A binder at this site on a Clostridium rhodanese homology domain had to match two kinds of surface at once: a nonpolar patch of phenylalanine and isoleucine, and a polar region where arginines lie among glutamates.

Target sequence: MNSLTSDEMTIKADDLDKLIDKINLIDIREDYEYDEGHVKGAKNIPMNDLIQEPEEYLDINEKYYIICHSGRRSDFTCRILRDAGYNVVDVLYGTEGYPGDLEIE

Starting nanobody sequence: QVQLVESGGGLVQPRGSLRLSCAASGFTDSIHYVSWYRQAPGKEREMVSTILIRGNFTNYSDSVKGRFTISRDNAKNTVYLHMNSLKPEDTAVYYCNAVTDDEDPWGQGTQVTVSS

Folding the sequences together gives this model.
């Protein structure tokens, strides 16, 4: 079967670059935080919007990586989404832990 | 820093009601969400309910859905847990926890005892 981190529910932010062009990355911070700098390719869906209506943003058959500032919000969000049946990976340490350049806007 | 103080616990009869309060002070604008947890003697601390400080999301454990309601008053920097239809198995120390980017402080806890 698919062994792509299948036993892993998390990934460290500093390991993210190797996957960045191949994954669905969701930044759950507020829009002003996202605008101040975010990982390239991340789509901004604030935590409150995402967990209230995940079906508006997520396909149950797809895998998503969830990132926030430090990993605290993403840990909580991933627990909620997994309980609802979504395939999500929590990005530990957030944008704070990301070693690459952040995009602005 | 954020400090949390719980209040409102006490002894109550089965099917009774209580309202717990979690008052926050310090850098309260940094709080993303607040959760109530509880710990019965000899058991692991378990999540009861969570509320986002901004937005409309609330969440409940299966054991309390329909009986407990979490709410907030941001002007008072206070989160409430309204507990109805209380059962002996709800007996526990109830703690509030706030999560910020830098810290997740806990309150000291407030005892809820539902007589059997």
């Amino acid at each position: 079967m698919n062994s792509l981190t299948s036993d892993e529910m998390t990934i460290k932010a500093d390991d993210l670059d190797k996957l960045i062009d191949k994954i669905n990355l969701i930044d759950i911070r507020e829009d002003y935080e996202y605008d101040e700098g975010h990982v390239k390719g991340a789509k901004n869906i604030p935590m409150n919007d995402l967990i209230q209506e995940p079906e508006e943003y997520l396909d149950i058959n797809e895998k998503y990586y969830i990132i926030c500032h430090s990993g605290r919000r993403s840990d909580f969000t991933c627990r909620i989404l997994r309980d609802a049946g979504y395939n999500v990976v929590d990005v530990l340490y957030g944008t704070e832990g990301y070693p690459g350049d952040l995009e602005i806007e | 820093q954020v400090q949390l103080v719980e209040s409102g616990g006490g002894l109550v009869q089965p099917r009774g009601s209580l309202r717990l309060s979690c008052a926050a002070s310090g850098f309260t604008d940094s709080i993303h969400y607040v959760s109530w947890y509880r710990q019965a003697p000899g058991k692991e601390r378990e999540m009861v309910s969570t509320i986002l400080i901004r937005g409309n999301f609330t969440n409940y454990s299966d054991s309390v859905k329909g009986r407990f309601t979490i709410s907030r008053d941001n002007a008072k920097n206070t989160v409430y847990l309204h507990m109805n239809s209380l059962k002996p198995e709800d007996t526990a120390v109830y703690y509030c926890n706030a999560v910020t980017d830098d810290e997740d402080p806990w309150g000291q806890g407030t005892q809820v005892t539902v007589s059997s």

All structures and effects on binding were computed, not measured, with each verdict resting on how a structure prediction model rated the interface. Residues are numbered sequentially along each chain, not by an antibody scheme.

In the starting design, binder Y33 (CDR1) and T50, F57 and N59 (CDR2) covered the helical patch of target I51, F76 and I80. CDR3 met target H69, S70, R72 and R73. Each candidate was built on the running best and compared with it.

The first candidate carried F57H in CDR2, and predicted affinity fell. Phenylalanine had rested against target I51, F76 and I80, whereas the histidine variant could not be placed reliably. A smaller, more polar ring probably suited this patch less well.

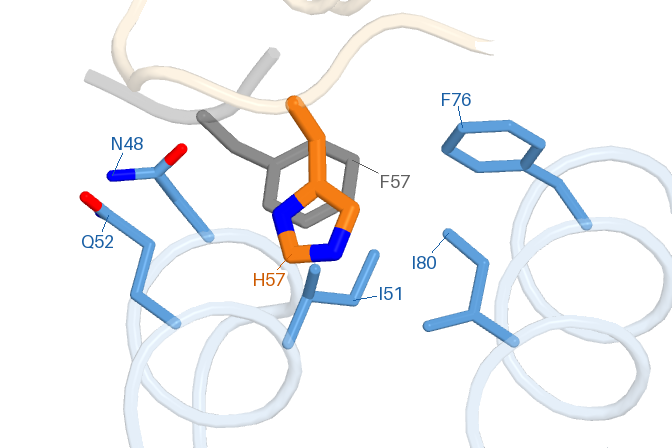
F57H beside target N48, I51, Q52, F76 and I80, with the old side chain gray, the new one orange and target residues blue. Dashes in these pictures mark polar contacts in a single prediction; a bond that most other predictions lack is treated as absent in the text.

H32F in CDR1 raised predicted affinity and was carried forward. Both rings lay against target R73, but phenylalanine may have made the better partner for its flat, cationic guanidinium group. Binder D101 also gained a hydrogen bond to target S70.

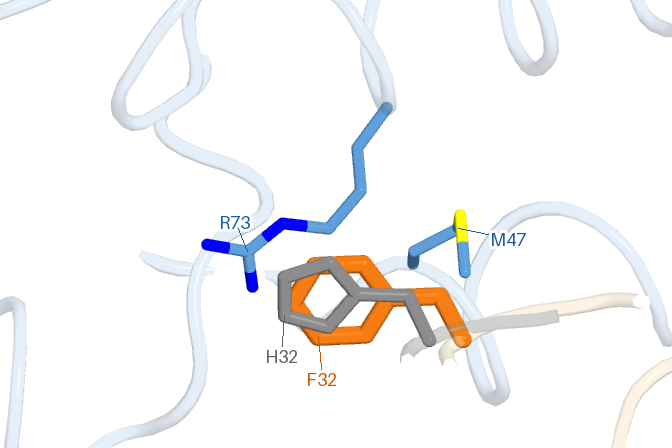
H32F with target M47 and R73.

With D102S in CDR3, predicted affinity dropped. The aspartate had only grazed target R72, and serine only grazed target H69. Binder D101 lost its hydrogen bond to target S70, so the cost may have been indirect.

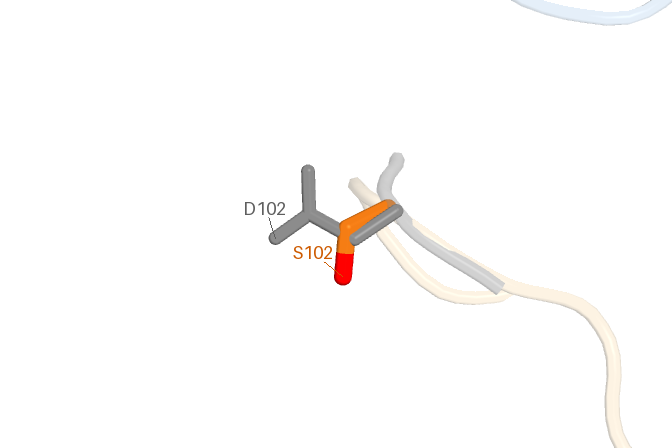
D102S, with the old binder laid onto the new pose and no target residue near enough to draw.

F57Q lowered predicted affinity sharply. In the running best the ring contacted target I51 and I80, while glutamine yielded no dependable model of the complex. A flexible, polar amide was presumably a poor match for those isoleucines.

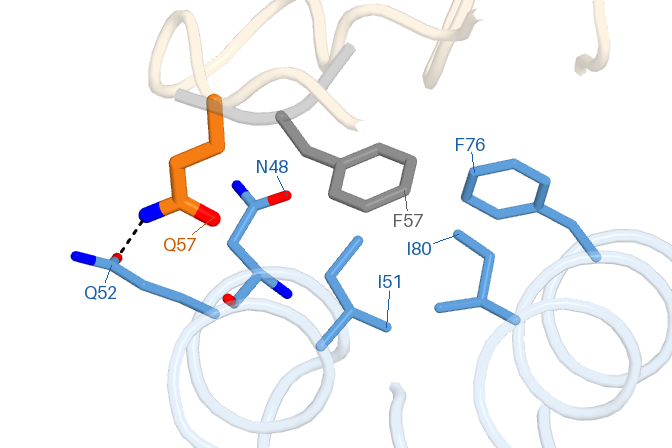
F57Q with target N48, I51, Q52, F76 and I80.

The next candidate combined D102Y and D104E in CDR3; predicted affinity rose, and both were kept. Tyrosine remained peripheral, just brushing target H69 and R72. Where D104 had scarcely reached target R72, the longer glutamate lay against it and formed a salt bridge. That was a plausible source of the gain, although neither change was tested alone.

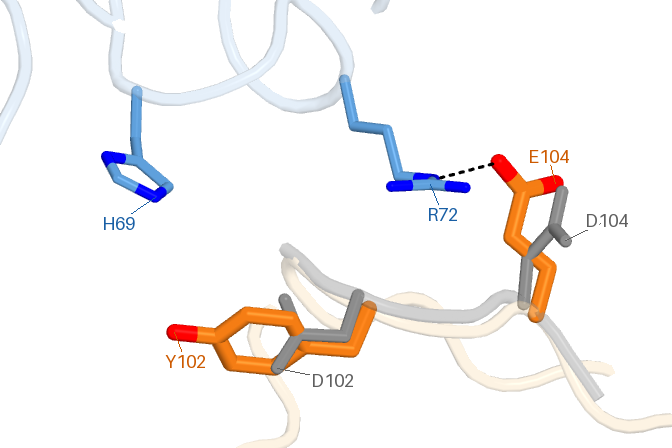
D102Y and D104E with target H69 and R72.

When Y33L in CDR1 was paired with D101E in CDR3, predicted affinity fell. Leucine preserved contact with target F76, although binder L52 lost its own. D101 had touched target H69, hydrogen-bonded to S70, made a backbone hydrogen bond with R72 and formed a salt bridge with R73. Glutamate retained only an unfavorable proximity to target E33. Its extra methylene may have spoiled a close fit, but the two changes were not separated.

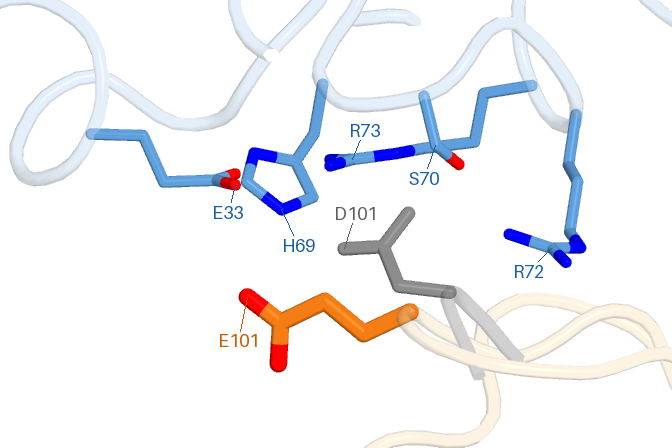
D101E with target E33, H69, S70, R72 and R73.

G55R together with F57V, both in CDR2, brought a steep fall in predicted affinity. Glycine had skimmed target Q52, and phenylalanine had covered target I51, F76 and I80. The variant had no trustworthy binding pose, so its contacts could not apportion the loss.

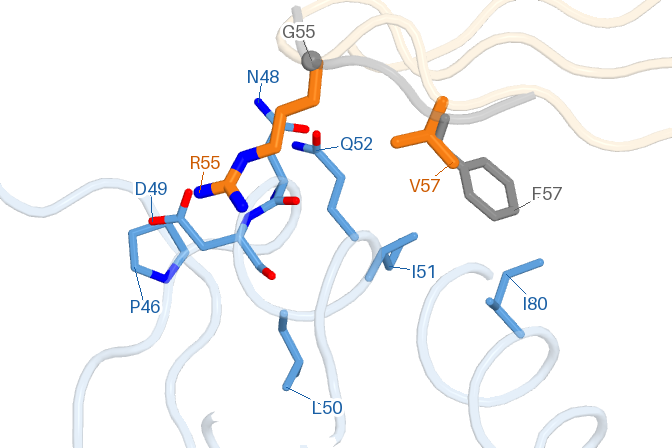
G55R and F57V laid onto the earlier design's pose, with target residues including N48, I51, Q52 and I80.

Combining R54Y in CDR2 with T100K in CDR3 reduced predicted affinity. Position 54 lost a backbone hydrogen bond to target N48, while position 100, formerly at the edge of target R72, gained one to that arginine. Binder Y102 also acquired packing and a hydrogen bond with target E96. These apparent gains left the decline unexplained.

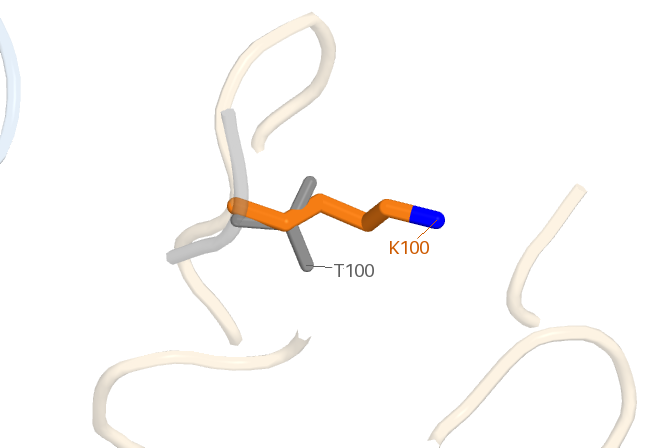
T100K, with no target residue near enough to draw.

After F32Y, predicted affinity fell a long way. The ring still lay against target R73 and now hydrogen-bonded to it, so the contacts gave no clear reason. One possibility was that removing water from the hydroxyl cost more than the bond returned.

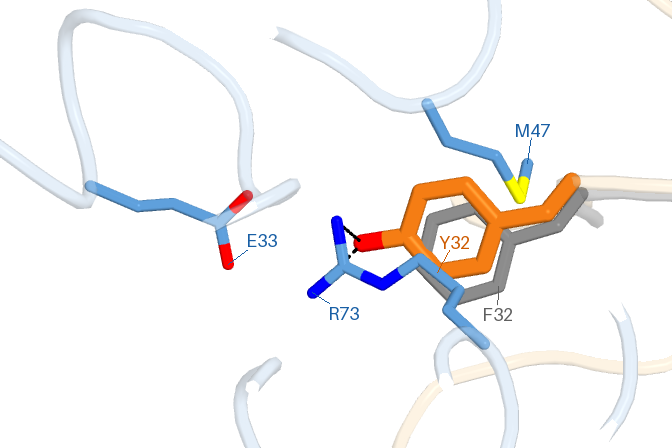
F32Y with target E33, M47 and R73.

G55Q caused a large drop in predicted affinity. Glycine's glancing contact with target Q52 gave way to glutamine packing against target N48. The loop may have needed a backbone conformation that only glycine adopts easily, or lacked room for a side chain.

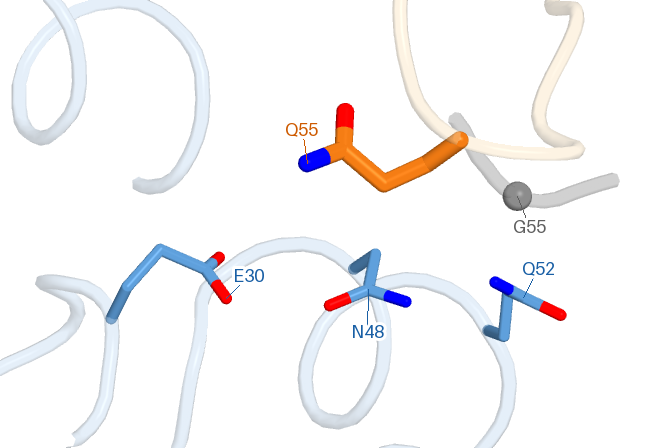
G55Q with target E30, N48 and Q52.

For G55L, predicted affinity fell steeply. Leucine reached target N48, I51 and Q52, far more surface than glycine had, while binder D101 lost its hydrogen bond to target S70. That polar and nonpolar replacements both fared badly suggested a constraint of shape.

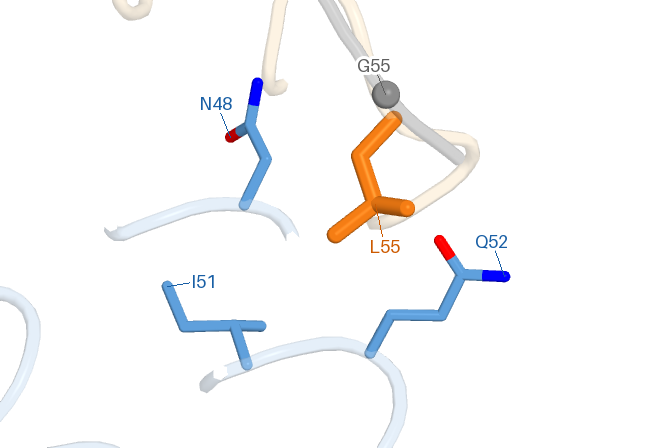
G55L with target N48, I51 and Q52.

L52G in CDR2 greatly lowered predicted affinity. Leucine had sat against target N48 and F76, whereas glycine hardly reached N48, and binder F57 lost contact with target I80. Removing the side chain probably left a gap beside the nonpolar patch.

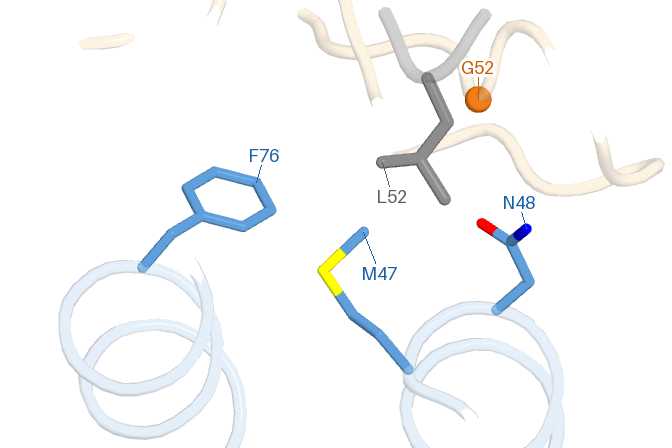
L52G with target M47, N48 and F76.

With L52T, predicted affinity rose, and this candidate became the running best. Threonine gave up leucine's packing against target N48 but held on to F76. Taken with the glycine result, this suggested that covering F76 mattered more and that a compact, branched side chain sufficed.

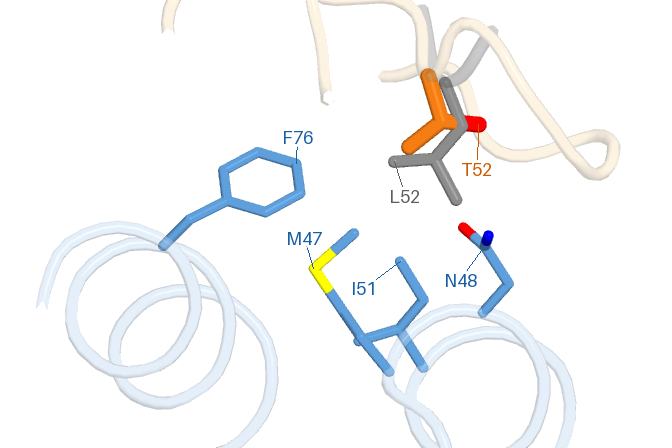
L52T with target M47, N48, I51 and F76.

F57G sent predicted affinity sharply down. It removed the ring spanning target I51, F76 and I80, and no reliable pose emerged, consistent with the loss of a hydrophobic anchor.

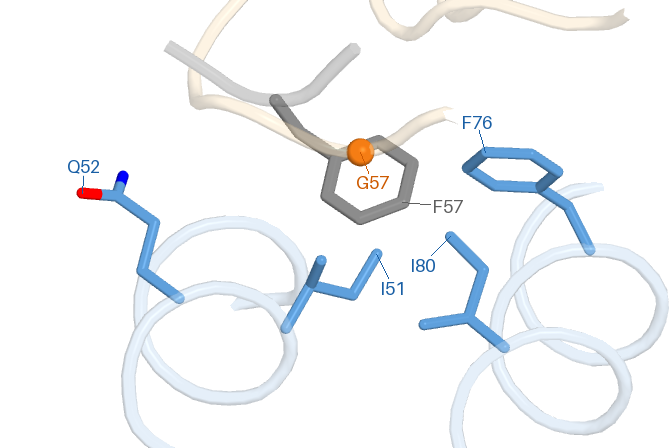
F57G with target I51, Q52, F76 and I80.

F57V, this time alone, produced a large fall in predicted affinity. Valine contacted target I51 and Q52 but no longer F76 or I80. Elsewhere, binder R54 gained a salt bridge to target E30, and binder D101 stopped packing against target S70. Hydrophobicity without the ring's reach appeared insufficient.

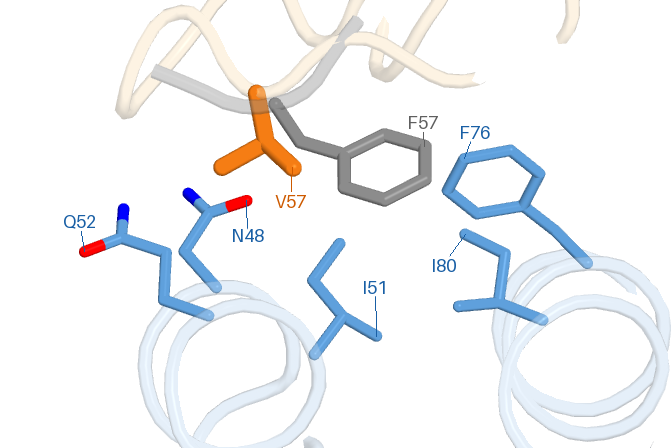
F57V with target N48, I51, Q52, F76 and I80.

F32W and Y102D together raised predicted affinity, and both were retained. The larger indole kept the contact with target R73 and extended to target E30. Position 102, previously brushing target H69 and R72, now placed a negative charge near target E96, and binder D101 lost packing and a hydrogen bond with target S70. The contacts made tryptophan the likelier contributor, but no candidate isolated it.

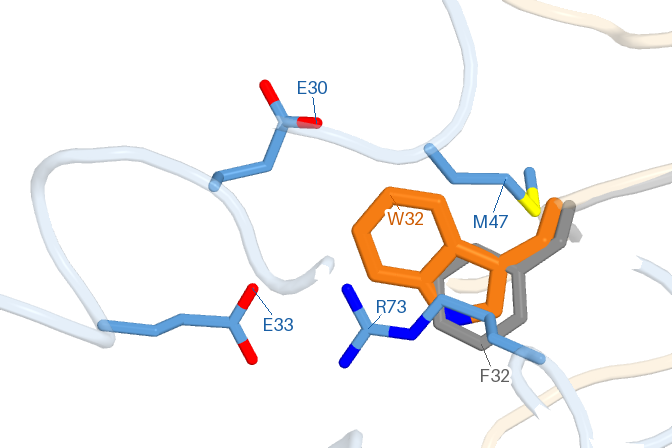
F32W with target E30, E33, M47 and R73.

With W32R, predicted affinity dropped heavily. Arginine still lay against target E30 but brought a positive charge close to target R73, which probably repelled it. Binder D101 lost its contact with target H69 and its backbone hydrogen bonds to S70 and R72. New contacts from binder Y33, N97 and D101 to target M47, R72 and Y32, respectively, evidently did not compensate.

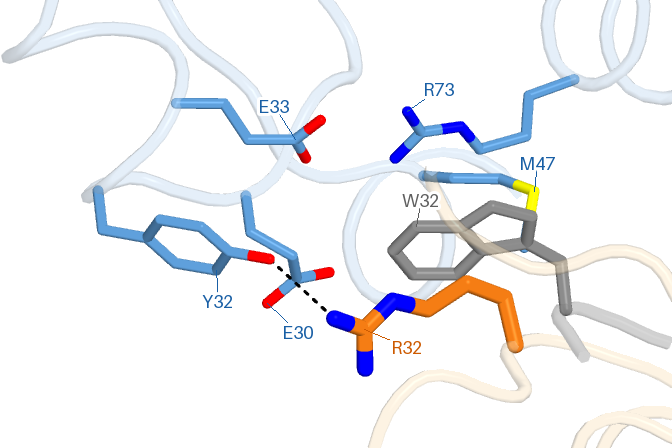
W32R with target E30, Y32, E33, M47 and R73.

The best design overall carried H32W, L52T and D104E, with position 102 restored to its original aspartate. Its interface was confidently modelled, and its predicted affinity was far above that of the start.

Final sequence: QVQLVESGGGLVQPRGSLRLSCAASGFTDSIWYVSWYRQAPGKEREMVSTITIRGNFTNYSDSVKGRFTISRDNAKNTVYLHMNSLKPEDTAVYYCNAVTDDEEPWGQGTQVTVSS

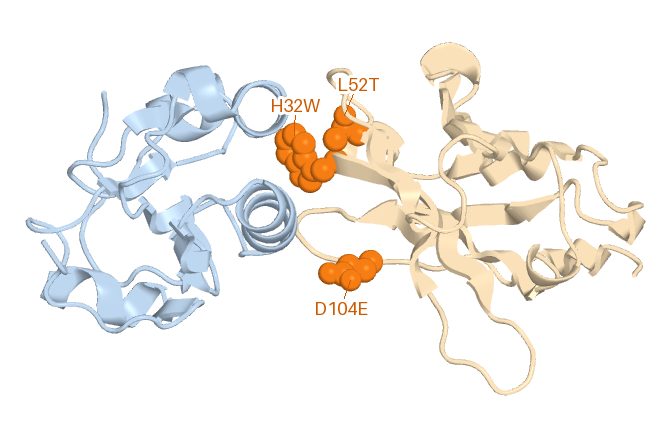
The final complex, with the target pale blue, the binder pale orange and side chains that differ from the start as orange spheres.

On the nonpolar side, the predictions favored phenylalanine at binder position 57 across target I51, F76 and I80, with binder Y33, T50 and a compact T52 around F76. On the charged side, they favored a largely nonpolar aromatic ring (phenylalanine or tryptophan) at binder position 32 against target R73. The best design also kept the short D101 among target H69, S70, R72 and R73, used the longer E104 to pair with target R72, and retained the backbone hydrogen bond from R54 to target N48, although these positions were varied only in paired changes. The predictions argued against smaller or polar residues at binder position 57, replacing glycine at 55, removing the side chain at 52, serine at 102, and tyrosine or arginine at 32, even when such changes added contacts.